# Antibody variants against a Fusobacterium S1 motif domain

The starting design is an antibody Fv modelled against the S1 motif domain of 4-hydroxy-3-methylbut-2-enyl diphosphate reductase from Fusobacterium nucleatum.

Starting design: VH: QVQLVQSGAEVKKPGASVKVSCKASGYLDKKVAMHWVRQAPGQGLEWMGWIDFIKGFDNYAQKVQGRVTMTADTSTSTAYMDLRSLRSDDTAVYYCARIRPNTDDTVWGQGTTVTVSS VL: DIVMTQTPLSLSVTPGQPASISCKSSQSLVASNGESNLYWYLQKPGQPPQLLIYEVSKRASGVPDRFSGSGSGTDFTLKISRVEAEDVGIYYCMQSLYNLLTFGQGTKVEIK

Target: GTTVEKKIKTVADFGLFIELIKGIDGFIPTQFASKEFIKNIRDKFSEGDVVKAQVVEVNKETQKIKLSIK

Modelled complex:
């Protein structure tokens, strides 16, 4: 449930990567990136954009963190 | 243009696991996910999930959730699909596919036949 | 999950005659920019699927102009203006909203 405000590190066709801390990226899948259906995520987001996102899933075994922009 | 080359056919018993590989030759754009799609004999195409080459995030179809693990090795440009607790209805041709949204930039592997029989 | 429903599931066509395949989605595929992530594939016997149409109506490179796609919202159509022997196979519609793929059941197209 934690909210973070971080820069987008990478925009990919399947989602956004943000650097939470050095060496640890969070991931925002396309379905969690906008309330509206987005044809192409690269049309709405650029590397370096600052976004506010909420942690929605943490997998401690894989150290994978999913976030959502609401 | 990238080509996807998959590992060879497998014959397995129920309860076993299978790991299918998919190697990309040529330039691989890591911003495009690798999909896995299977097709049982005489049946339609069934999406299984995707794996990314940047950090290894996955997204699995609900039908196979809990039995599948997809991984990617960026150093060899190879994706893997590991399906566990095999049942006879897992008999299928398994395809990897790189599909860039909203374009004709798509590539499919040649398919890997997995046969699960007693 | 989005369900894609194709009709008919089987189609027998005299060579040179037109064919039409319907694909309906369980929810709208229209994105915020008005476009839809809808694809048509042909799978010939013993081969992986090959792309015919992307983005509803755009032909993939090398696809003959006898193939055309149309539709919007939830209703989509693939038309073959003159079926040739090489067009035999199973046709699938596919949607890719949120990079989550769903295929229709397939439509088998046969000659005669």
């Amino acid at each position: 449930g934690t909210t973070v405000e971080k820069k987008i590190k990478t925009v990919a066709d399947f989602g956004l990567f943000i650097e939470l801390i050095k060496g640890i990226d969070g991931f925002i899948p396309t379905q969690f990136a906008s309330k509206e259906f987005i044809k192409n995520i690269r049309d709405k987001f650029s590397e370096g954009d600052v976004v506010k996102a909420q942690v929605v899933e943490v997998n401690k075994e894989t150290q994978k963190i999913k976030l959502s922009i609401k | 243009q990238v080509q996807l080359v998959q590992s060879g056919a497998e014959v397995k018993k129920p309860g076993a696991s299978v790991k299918v590989s998919c190697k990309a030759s040529g330039y691989l754009d890591k911003k495009v996910a690798m999909h896995w799609v299977r097709q049982a004999p005489g049946q339609g195409l069934e999406w299984m999930g995707w794996i990314d080459f940047i950090k290894g995030f996955d997204n699995y179809a609900q039908k196979v959730q809990g039995r599948v693990t997809m991984t990617a090795d960026t150093s060899t440009s190879t994706a893997y699909m590991d399906l566990r607790s095999l049942r006879s209805d897992d008999t299928a041709v398994y395809y990897c596919a790189r599909i860039r949204p909203n374009t004709d930039d798509t590539v499919w592997g040649q398919g890997t036949t997995v046969t699960v029989s007693s | 999950d989005i369900v894609m429903t194709q009709t008919p599931l089987s189609l027998s066509v005299t060579p040179g005659q037109p064919a039409s395949i319907s694909c309906k989605s369980s929810q709208s595929l229209v994105a915020s920019n008005g476009e839809s992530n809808l694809y048509w594939y042909l799978q010939k016997p013993g081969q992986p699927p090959q792309l015919l149409i992307y983005e509803v109506s755009k032909r993939a490179s090398g696809v003959p102009d006898r193939f055309s796609g149309s539709g919007s919202g939830t209703d989509f159509t693939l038309k073959i203006s003159r079926v040739e022997a090489e067009d035999v196979g199973i046709y699938y519609c596919m949607q890719s909203l949120y990079n989550l793929l769903t295929f229709g059941q397939g439509t088998k197209v046969e000659i005669k």

Numbering runs sequentially along each chain, without an antibody numbering scheme. Heavy-chain CDR-H2 covers the target's aromatic Phe14, Phe17 and Phe27, while CDR-H1 and CDR-H3 meet target Asp13. The light-chain loops gather around target Phe37 and Lys39. All structures and effects here come from computer predictions of the interface, not measurements.

## Candidate 1

Heavy-chain Ala33 rests against target Phe14. Heavy-chain Lys55 touches target Phe17 and forms a salt bridge with Asp25, close to the target's positive Lys9. Would heavy-chain Ala33Lys plus Lys55Ile disrupt binding?

Result: Yes, predicted binding is severely disrupted, and the start remains the running best. No reliable pose emerges. A long, charged lysine may fit poorly against target Phe14, but neither change can be blamed alone.

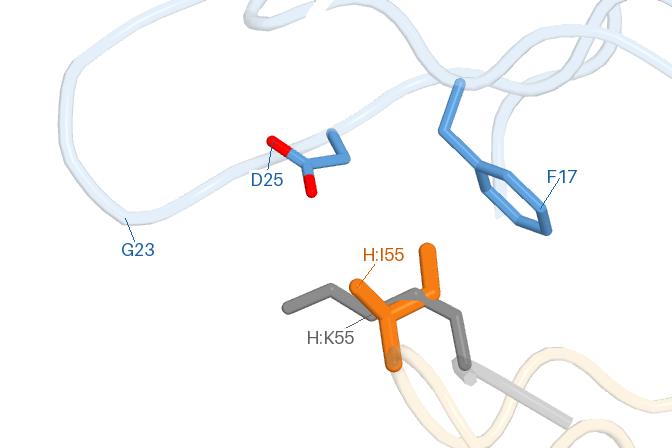
Heavy-chain Lys55Ile near target Phe17, Gly23 and Asp25, with the old side chain gray, the new one orange and target residues blue. Throughout, dashed lines are the polar contacts of just the one model drawn; some don't hold up in repeat predictions, and the text doesn't count them.

## Candidate 2

Heavy-chain Lys55 still lies against target Phe17 and Asp25. Is binding diminished in the Lys55Gly variant?

Result: No; predicted binding is enhanced, and this becomes the running best. Glycine only grazes target Phe17 and Lys64. The salt bridge to target Asp25 disappears, as does that between heavy-chain Asp58 and target Lys64. The contacts do not readily explain the gain.

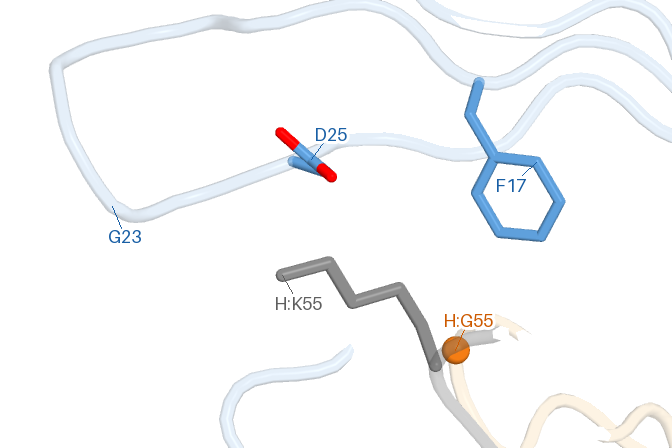
Heavy-chain Lys55Gly near target Phe17, Gly23 and Asp25.

## Candidate 3

Light-chain Leu29 brushes target Phe37, and light-chain Ala31 sits against target Phe37 and Lys39. Does the variant with Leu29Ile and Ala31Ile hold the target more tightly?

Result: Seemingly not; its predicted grip stays similar, and neither change is kept. Light-chain Ile31 meets the same partners as alanine, while Ile29 makes no lasting contact. Extra bulk at position 31 appears to add little in this pairing.

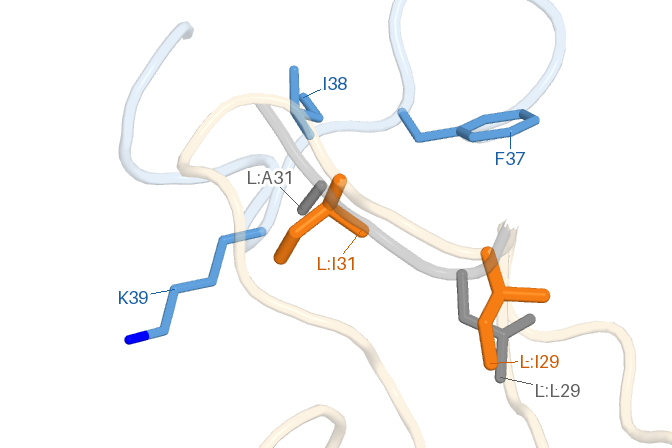
Light-chain Ala31Ile and Leu29Ile with target Phe37, Ile38 and Lys39.

## Candidate 4

Light-chain Tyr98 contacts target Thr30, Gln31 and Phe37, and its backbone hydrogen-bonds to Thr30. Does Tyr98Ser compromise binding?

Result: No, predicted binding is intact, though the running best keeps tyrosine. Serine still touches target Thr30 and Gln31 and hydrogen-bonds to the Ile38 backbone, while light-chain Ile2 picks up target Phe37. These contacts may offset the missing ring.

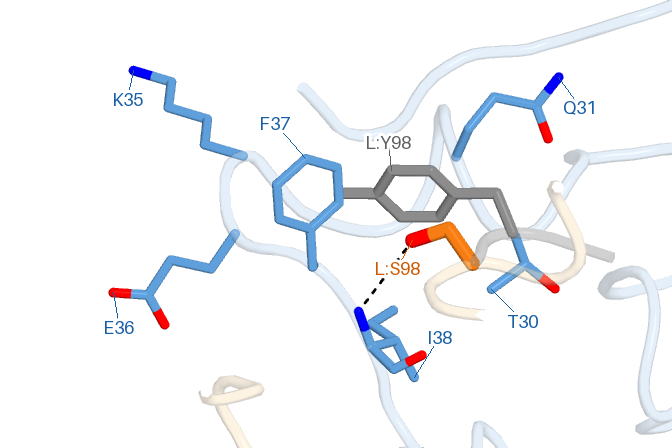
Light-chain Tyr98Ser with target Thr30, Gln31, Phe37 and Ile38.

## Candidate 5

Heavy-chain Asp52 lies against target Phe14. Should the Asp52Glu variant be considered a downgrade from the running best?

Result: No, it is a predicted upgrade and is carried forward. Glutamate keeps both the negative charge and the contact. Elsewhere, heavy-chain Arg100 no longer sits close to target Arg42, and light-chain Tyr98 hydrogen-bonds to the target's Glu36 backbone. The longer side chain may let the interface settle more comfortably.

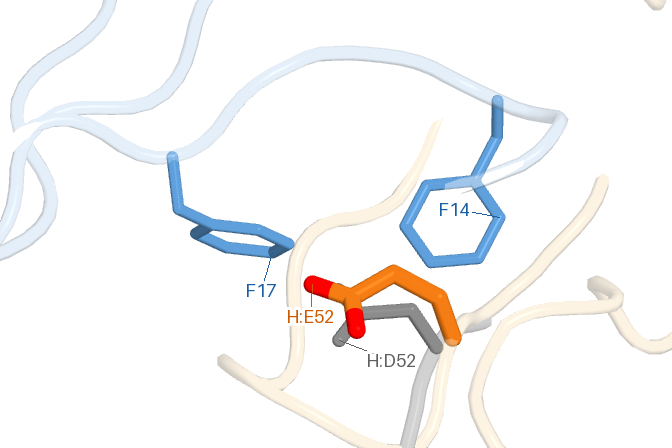
Heavy-chain Asp52Glu beside target Phe14 and Phe17.

## Candidate 6

Light-chain Asn37 just reaches target Lys39, and light-chain Leu97 leans on target Phe37. Does combining Asn37Asp with Leu97Ile improve or worsen binding?

Result: It improves predicted binding, and both changes are kept. Both new residues contact target Phe37. Light-chain Asn99 gains a hydrogen bond to the target's Asp13 backbone, while light-chain Tyr98 loses its bonds to target Thr30 and Glu36. A snugger fit around Phe37 is plausible, but the credit cannot be divided.

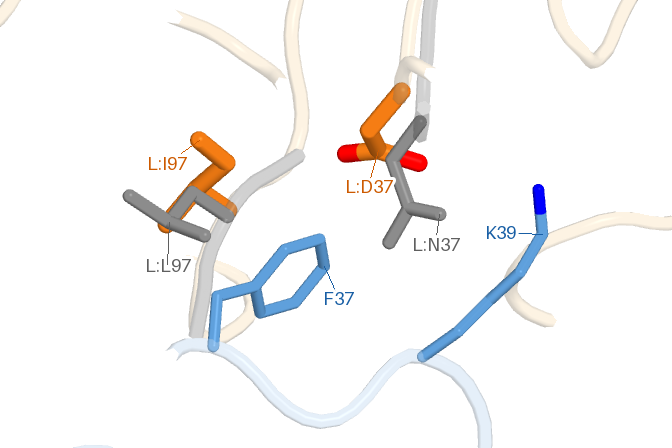
Light-chain Asn37Asp and Leu97Ile with target Phe37 and Lys39.

## Candidate 7

Heavy-chain Gly55 makes only glancing contact with target Phe17 and Lys64. Would Gly55Arg disrupt binding?

Result: No, modelled binding looks undisturbed, and glycine stays. Arginine lies along target Phe17 and forms a salt bridge with Asp25, but heavy-chain Ile54 loses contact with target Phe14. The gains and losses may cancel.

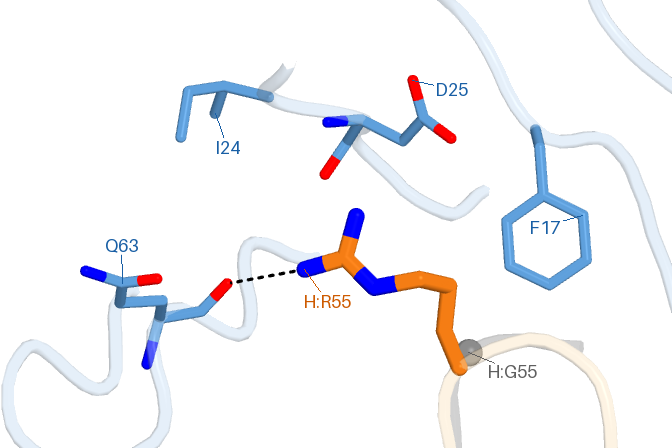
Heavy-chain Gly55Arg with target Phe17, Ile24, Asp25 and Gln63.

## Candidate 8

Light-chain Tyr98 rests on target Thr30, Gln31 and Phe37. Is binding diminished in the Tyr98His variant?

Result: No, it is predicted to be undiminished, and the running best stands. Histidine keeps those partners and hydrogen-bonds to target Thr30 and the Gln31 backbone. With serine also tolerated, this position seems to accept polar side chains of quite different sizes.

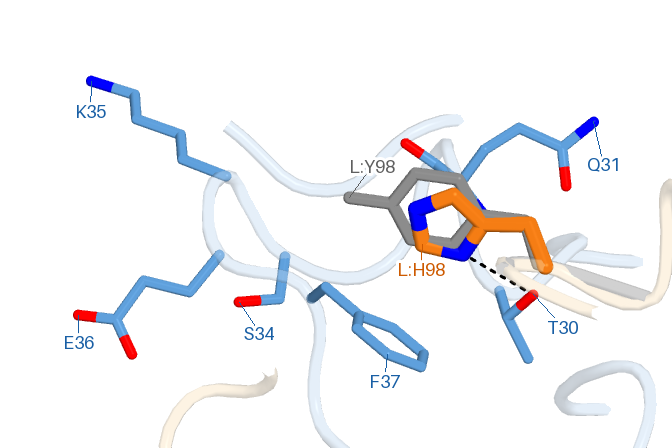
Light-chain Tyr98His with target Thr30, Gln31 and Phe37.

## Candidate 9

Heavy-chain Gly55 skims target Phe17 and Lys64. Does the Gly55Lys variant, which restores the starting residue, hold the target more tightly?

Result: Seemingly not; its computed grip stays similar, so glycine remains. Lysine regains target Phe17 and the Asp25 salt bridge, again approaching the target's like-charged Lys9. Glycine's earlier advantage does not reappear, suggesting that it depends on the surrounding sequence.

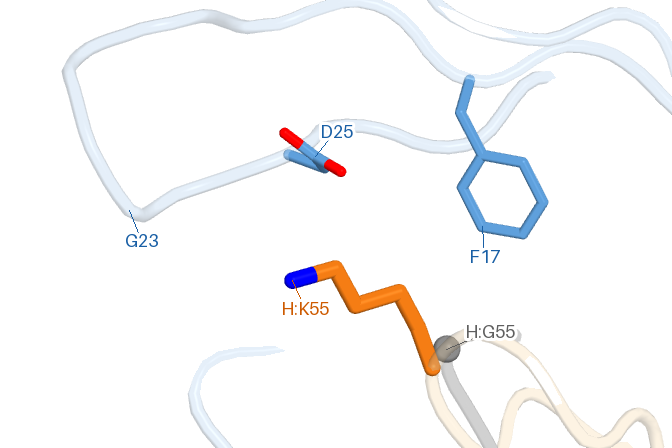
Heavy-chain Gly55Lys near target Phe17, Gly23 and Asp25.

## Candidate 10

Heavy-chain Glu52 sits against target Phe14. Does Glu52Lys compromise binding?

Result: Yes, predicted binding is badly compromised, and glutamate stays. The complex cannot be placed with confidence, leaving no contacts to inspect. Since aspartate and glutamate are both accommodated, the reversed charge or lysine's greater length is a likely cause.

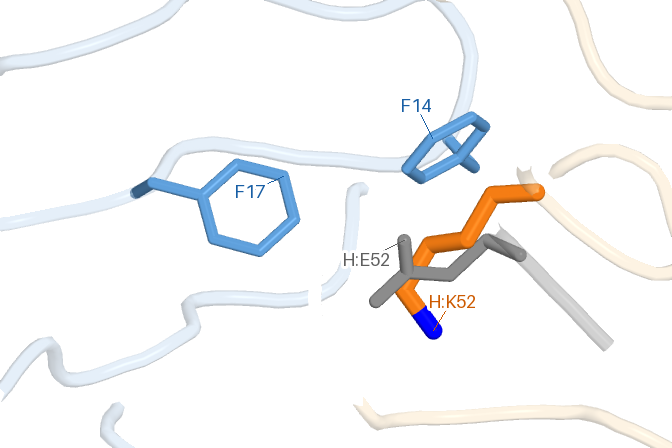
Heavy-chain Glu52Lys beside target Phe14 and Phe17.

## Candidate 11

Heavy-chain Phe57 spreads across target Phe17, Phe27, Lys64, Ile65 and Lys66. Should the Phe57Glu variant count as a downgrade from the running best?

Result: No, the prediction is essentially a lateral move, and phenylalanine is retained. Glutamate keeps only target Phe17 and Phe27, while heavy-chain Glu52 also reaches Phe17. The nearby target lysines might favor a negative charge enough to offset the lost packing, although no salt bridge appears.

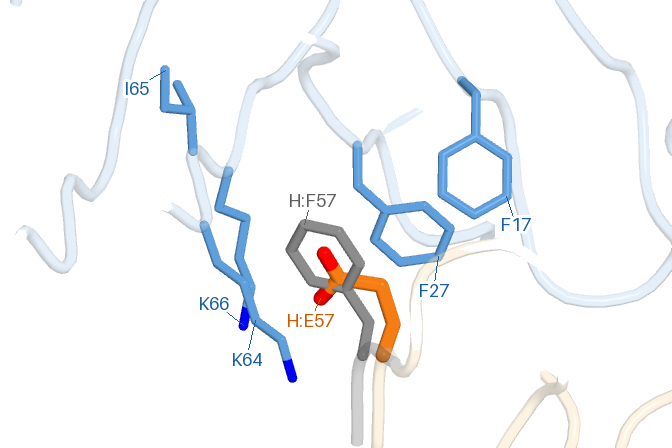
Heavy-chain Phe57Glu with target Phe17, Phe27, Lys64, Ile65 and Lys66.

## Candidate 12

Heavy-chain Val32 lightly touches target Asp13 and Phe14, while light-chain Leu100 has no consistent target contact. Does pairing heavy-chain Val32Ile with light-chain Leu100Arg improve or worsen binding?

Result: It improves computed binding, and both changes join the running best. Neither new residue engages the target more than its predecessor. Heavy-chain Arg100 again approaches target Arg42, and light-chain Asn33 loses contact with target Lys39. These contacts do not explain the gain, and neither change is tested alone.

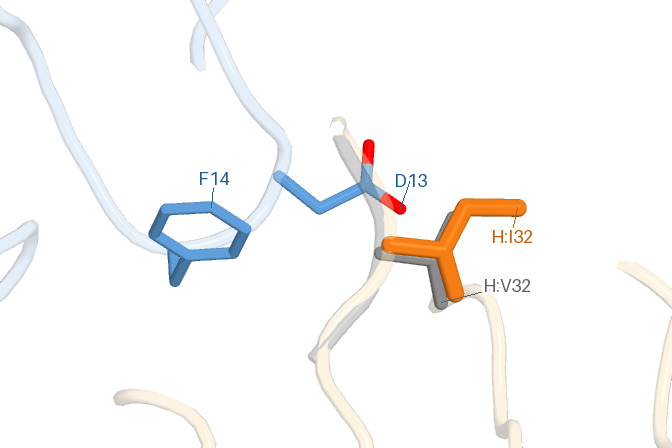
Heavy-chain Val32Ile near target Asp13 and Phe14.

## Candidate 13

Heavy-chain Lys31 touches target Ala12, shares a backbone hydrogen bond with Asp13 and forms a salt bridge with Glu47, near the target's Arg42. Would Lys31Tyr disrupt binding?

Result: Yes, predicted binding is weakened, so lysine stays. Tyrosine keeps the backbone bond and contacts target Thr10 and Ala12, but cannot form the salt bridge. Light-chain Asn99 also loses its hydrogen bond to target Asp13. The charge pair probably matters more than the added packing.

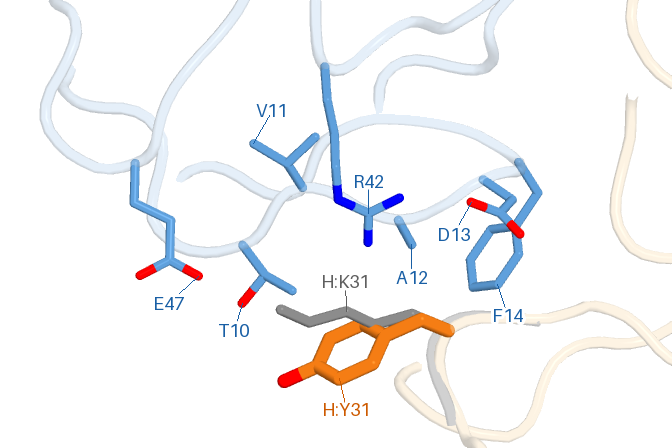
Heavy-chain Lys31Tyr with target Thr10, Ala12, Asp13, Arg42 and Glu47.

## Candidate 14

Light-chain Asp37 lies against target Phe37. Is binding diminished in the Asp37Ile variant?

Result: No; modelled binding is enhanced, giving a new running best. Isoleucine contacts both target Phe37 and Lys39, although Lys39 loses its packing with light-chain Glu35 and its hydrogen bond to the light-chain Ser36 backbone. A branched hydrocarbon probably suits the aromatic ring and the lysine's nonpolar stem.

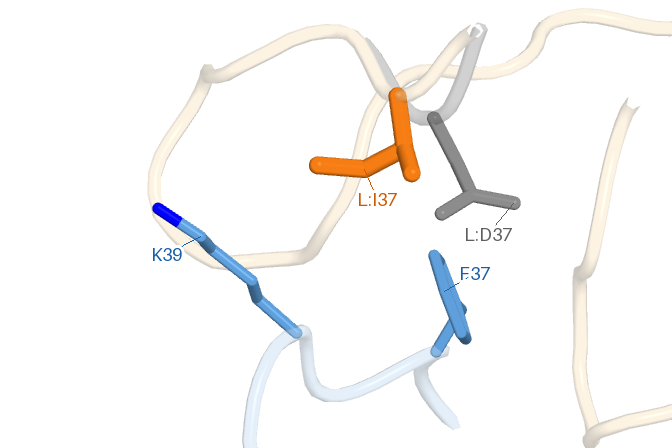
Light-chain Asp37Ile beside target Phe37 and Lys39.

## Candidate 15

Light-chain Ser32 touches target Glu36 and hydrogen-bonds to the target's Phe37 backbone through its own backbone and side chain. Does the Ser32His variant hold the target more tightly?

Result: Seemingly not; its expected grip is similar, and serine stays. Histidine preserves the backbone pairing, while its side chain bonds to target Glu36 instead. This looks like an even exchange.

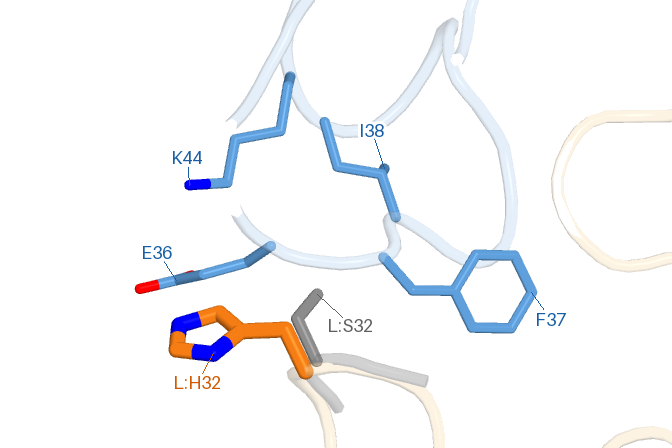
Light-chain Ser32His with target Glu36, Phe37, Ile38 and Lys44.

## Candidate 16

Heavy-chain Glu52 contacts target Phe14, while light-chain Ser32 meets target Glu36 and the Phe37 backbone. Does heavy-chain Glu52Met together with light-chain Ser32Trp compromise binding?

Result: Yes, predicted binding is severely compromised, and both changes are dropped. No dependable bound arrangement is found. Losing the acid would fit the Glu52Lys outcome, but the bulky tryptophan could also crowd the target loop, so the cause remains open.

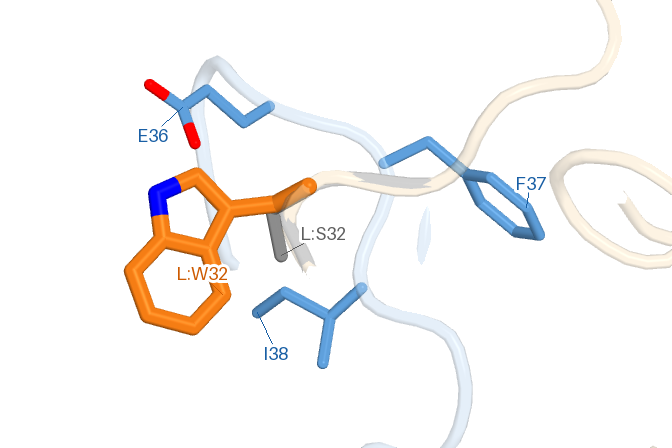
Light-chain Ser32Trp, overlaid on the earlier design's pose, with target Glu36, Phe37 and Ile38.

## Candidate 17

Light-chain Ile37 rests against target Phe37 and Lys39. Should the Ile37Asn variant, which restores the starting residue, be considered a downgrade?

Result: Yes, it is a predicted downgrade, and isoleucine stays. Asparagine touches target Phe37 but gives up Lys39, against which light-chain Glu35 packs again. Both aspartate and asparagine trail isoleucine, which suggests a preference for a nonpolar side chain here.

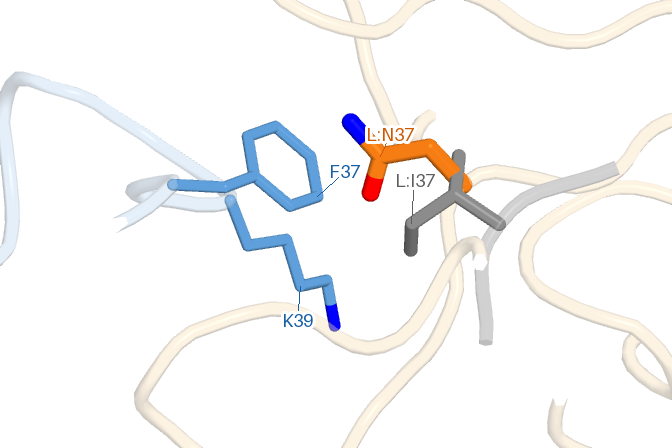
Light-chain Ile37Asn beside target Phe37 and Lys39.

## The overall best

Candidate 14 is the overall best, with a confidently modelled interface and far better predicted binding than the start. It carries heavy-chain Val32Ile, Asp52Glu and Lys55Gly, and light-chain Asn37Ile, Leu97Ile and Leu100Arg.

Final design: VH: QVQLVQSGAEVKKPGASVKVSCKASGYLDKKIAMHWVRQAPGQGLEWMGWIEFIGGFDNYAQKVQGRVTMTADTSTSTAYMDLRSLRSDDTAVYYCARIRPNTDDTVWGQGTTVTVSS VL: DIVMTQTPLSLSVTPGQPASISCKSSQSLVASNGESILYWYLQKPGQPPQLLIYEVSKRASGVPDRFSGSGSGTDFTLKISRVEAEDVGIYYCMQSIYNRLTFGQGTKVEIK

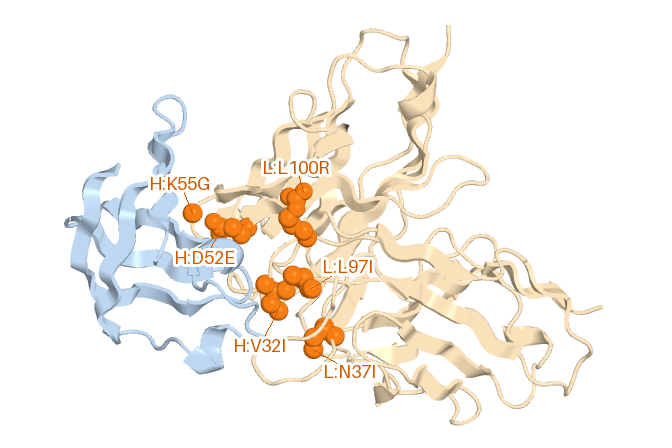
The whole final complex, with the target pale blue, the binder pale orange and side chains that differ from the start as orange spheres.

## What this target wants

The predictions favor covering target Phe14, Phe17 and Phe27 with heavy-chain Ala33, Trp50, Glu52, Ile54 and Phe57. Position 52 does best with an acid, and with glutamate over aspartate. Around target Phe37 and Lys39, they favor nonpolar isoleucine at light-chain 37, alongside light-chain Ala31 and Ile97 and the backbone pairing of Ser32.

Charge pairs border these patches. Heavy-chain Lys31, favored over tyrosine, reaches target Glu47. Heavy-chain Arg100 pairs with target Asp13, and light-chain Glu35 and Glu55 with target Lys39, though no candidate changes those residues.

Heavy-chain 55 and 57 and light-chain 32 and 98 tolerate some alternatives, but new hydrogen bonds or salt bridges there bring no clear predicted gain. The predictions argue against lysine at heavy-chain 52, tyrosine at heavy-chain 31 and small polar residues at light-chain 37. They also strongly disfavor heavy-chain Ala33Lys with Lys55Ile, and heavy-chain Glu52Met with light-chain Ser32Trp, each assessed only as a pair.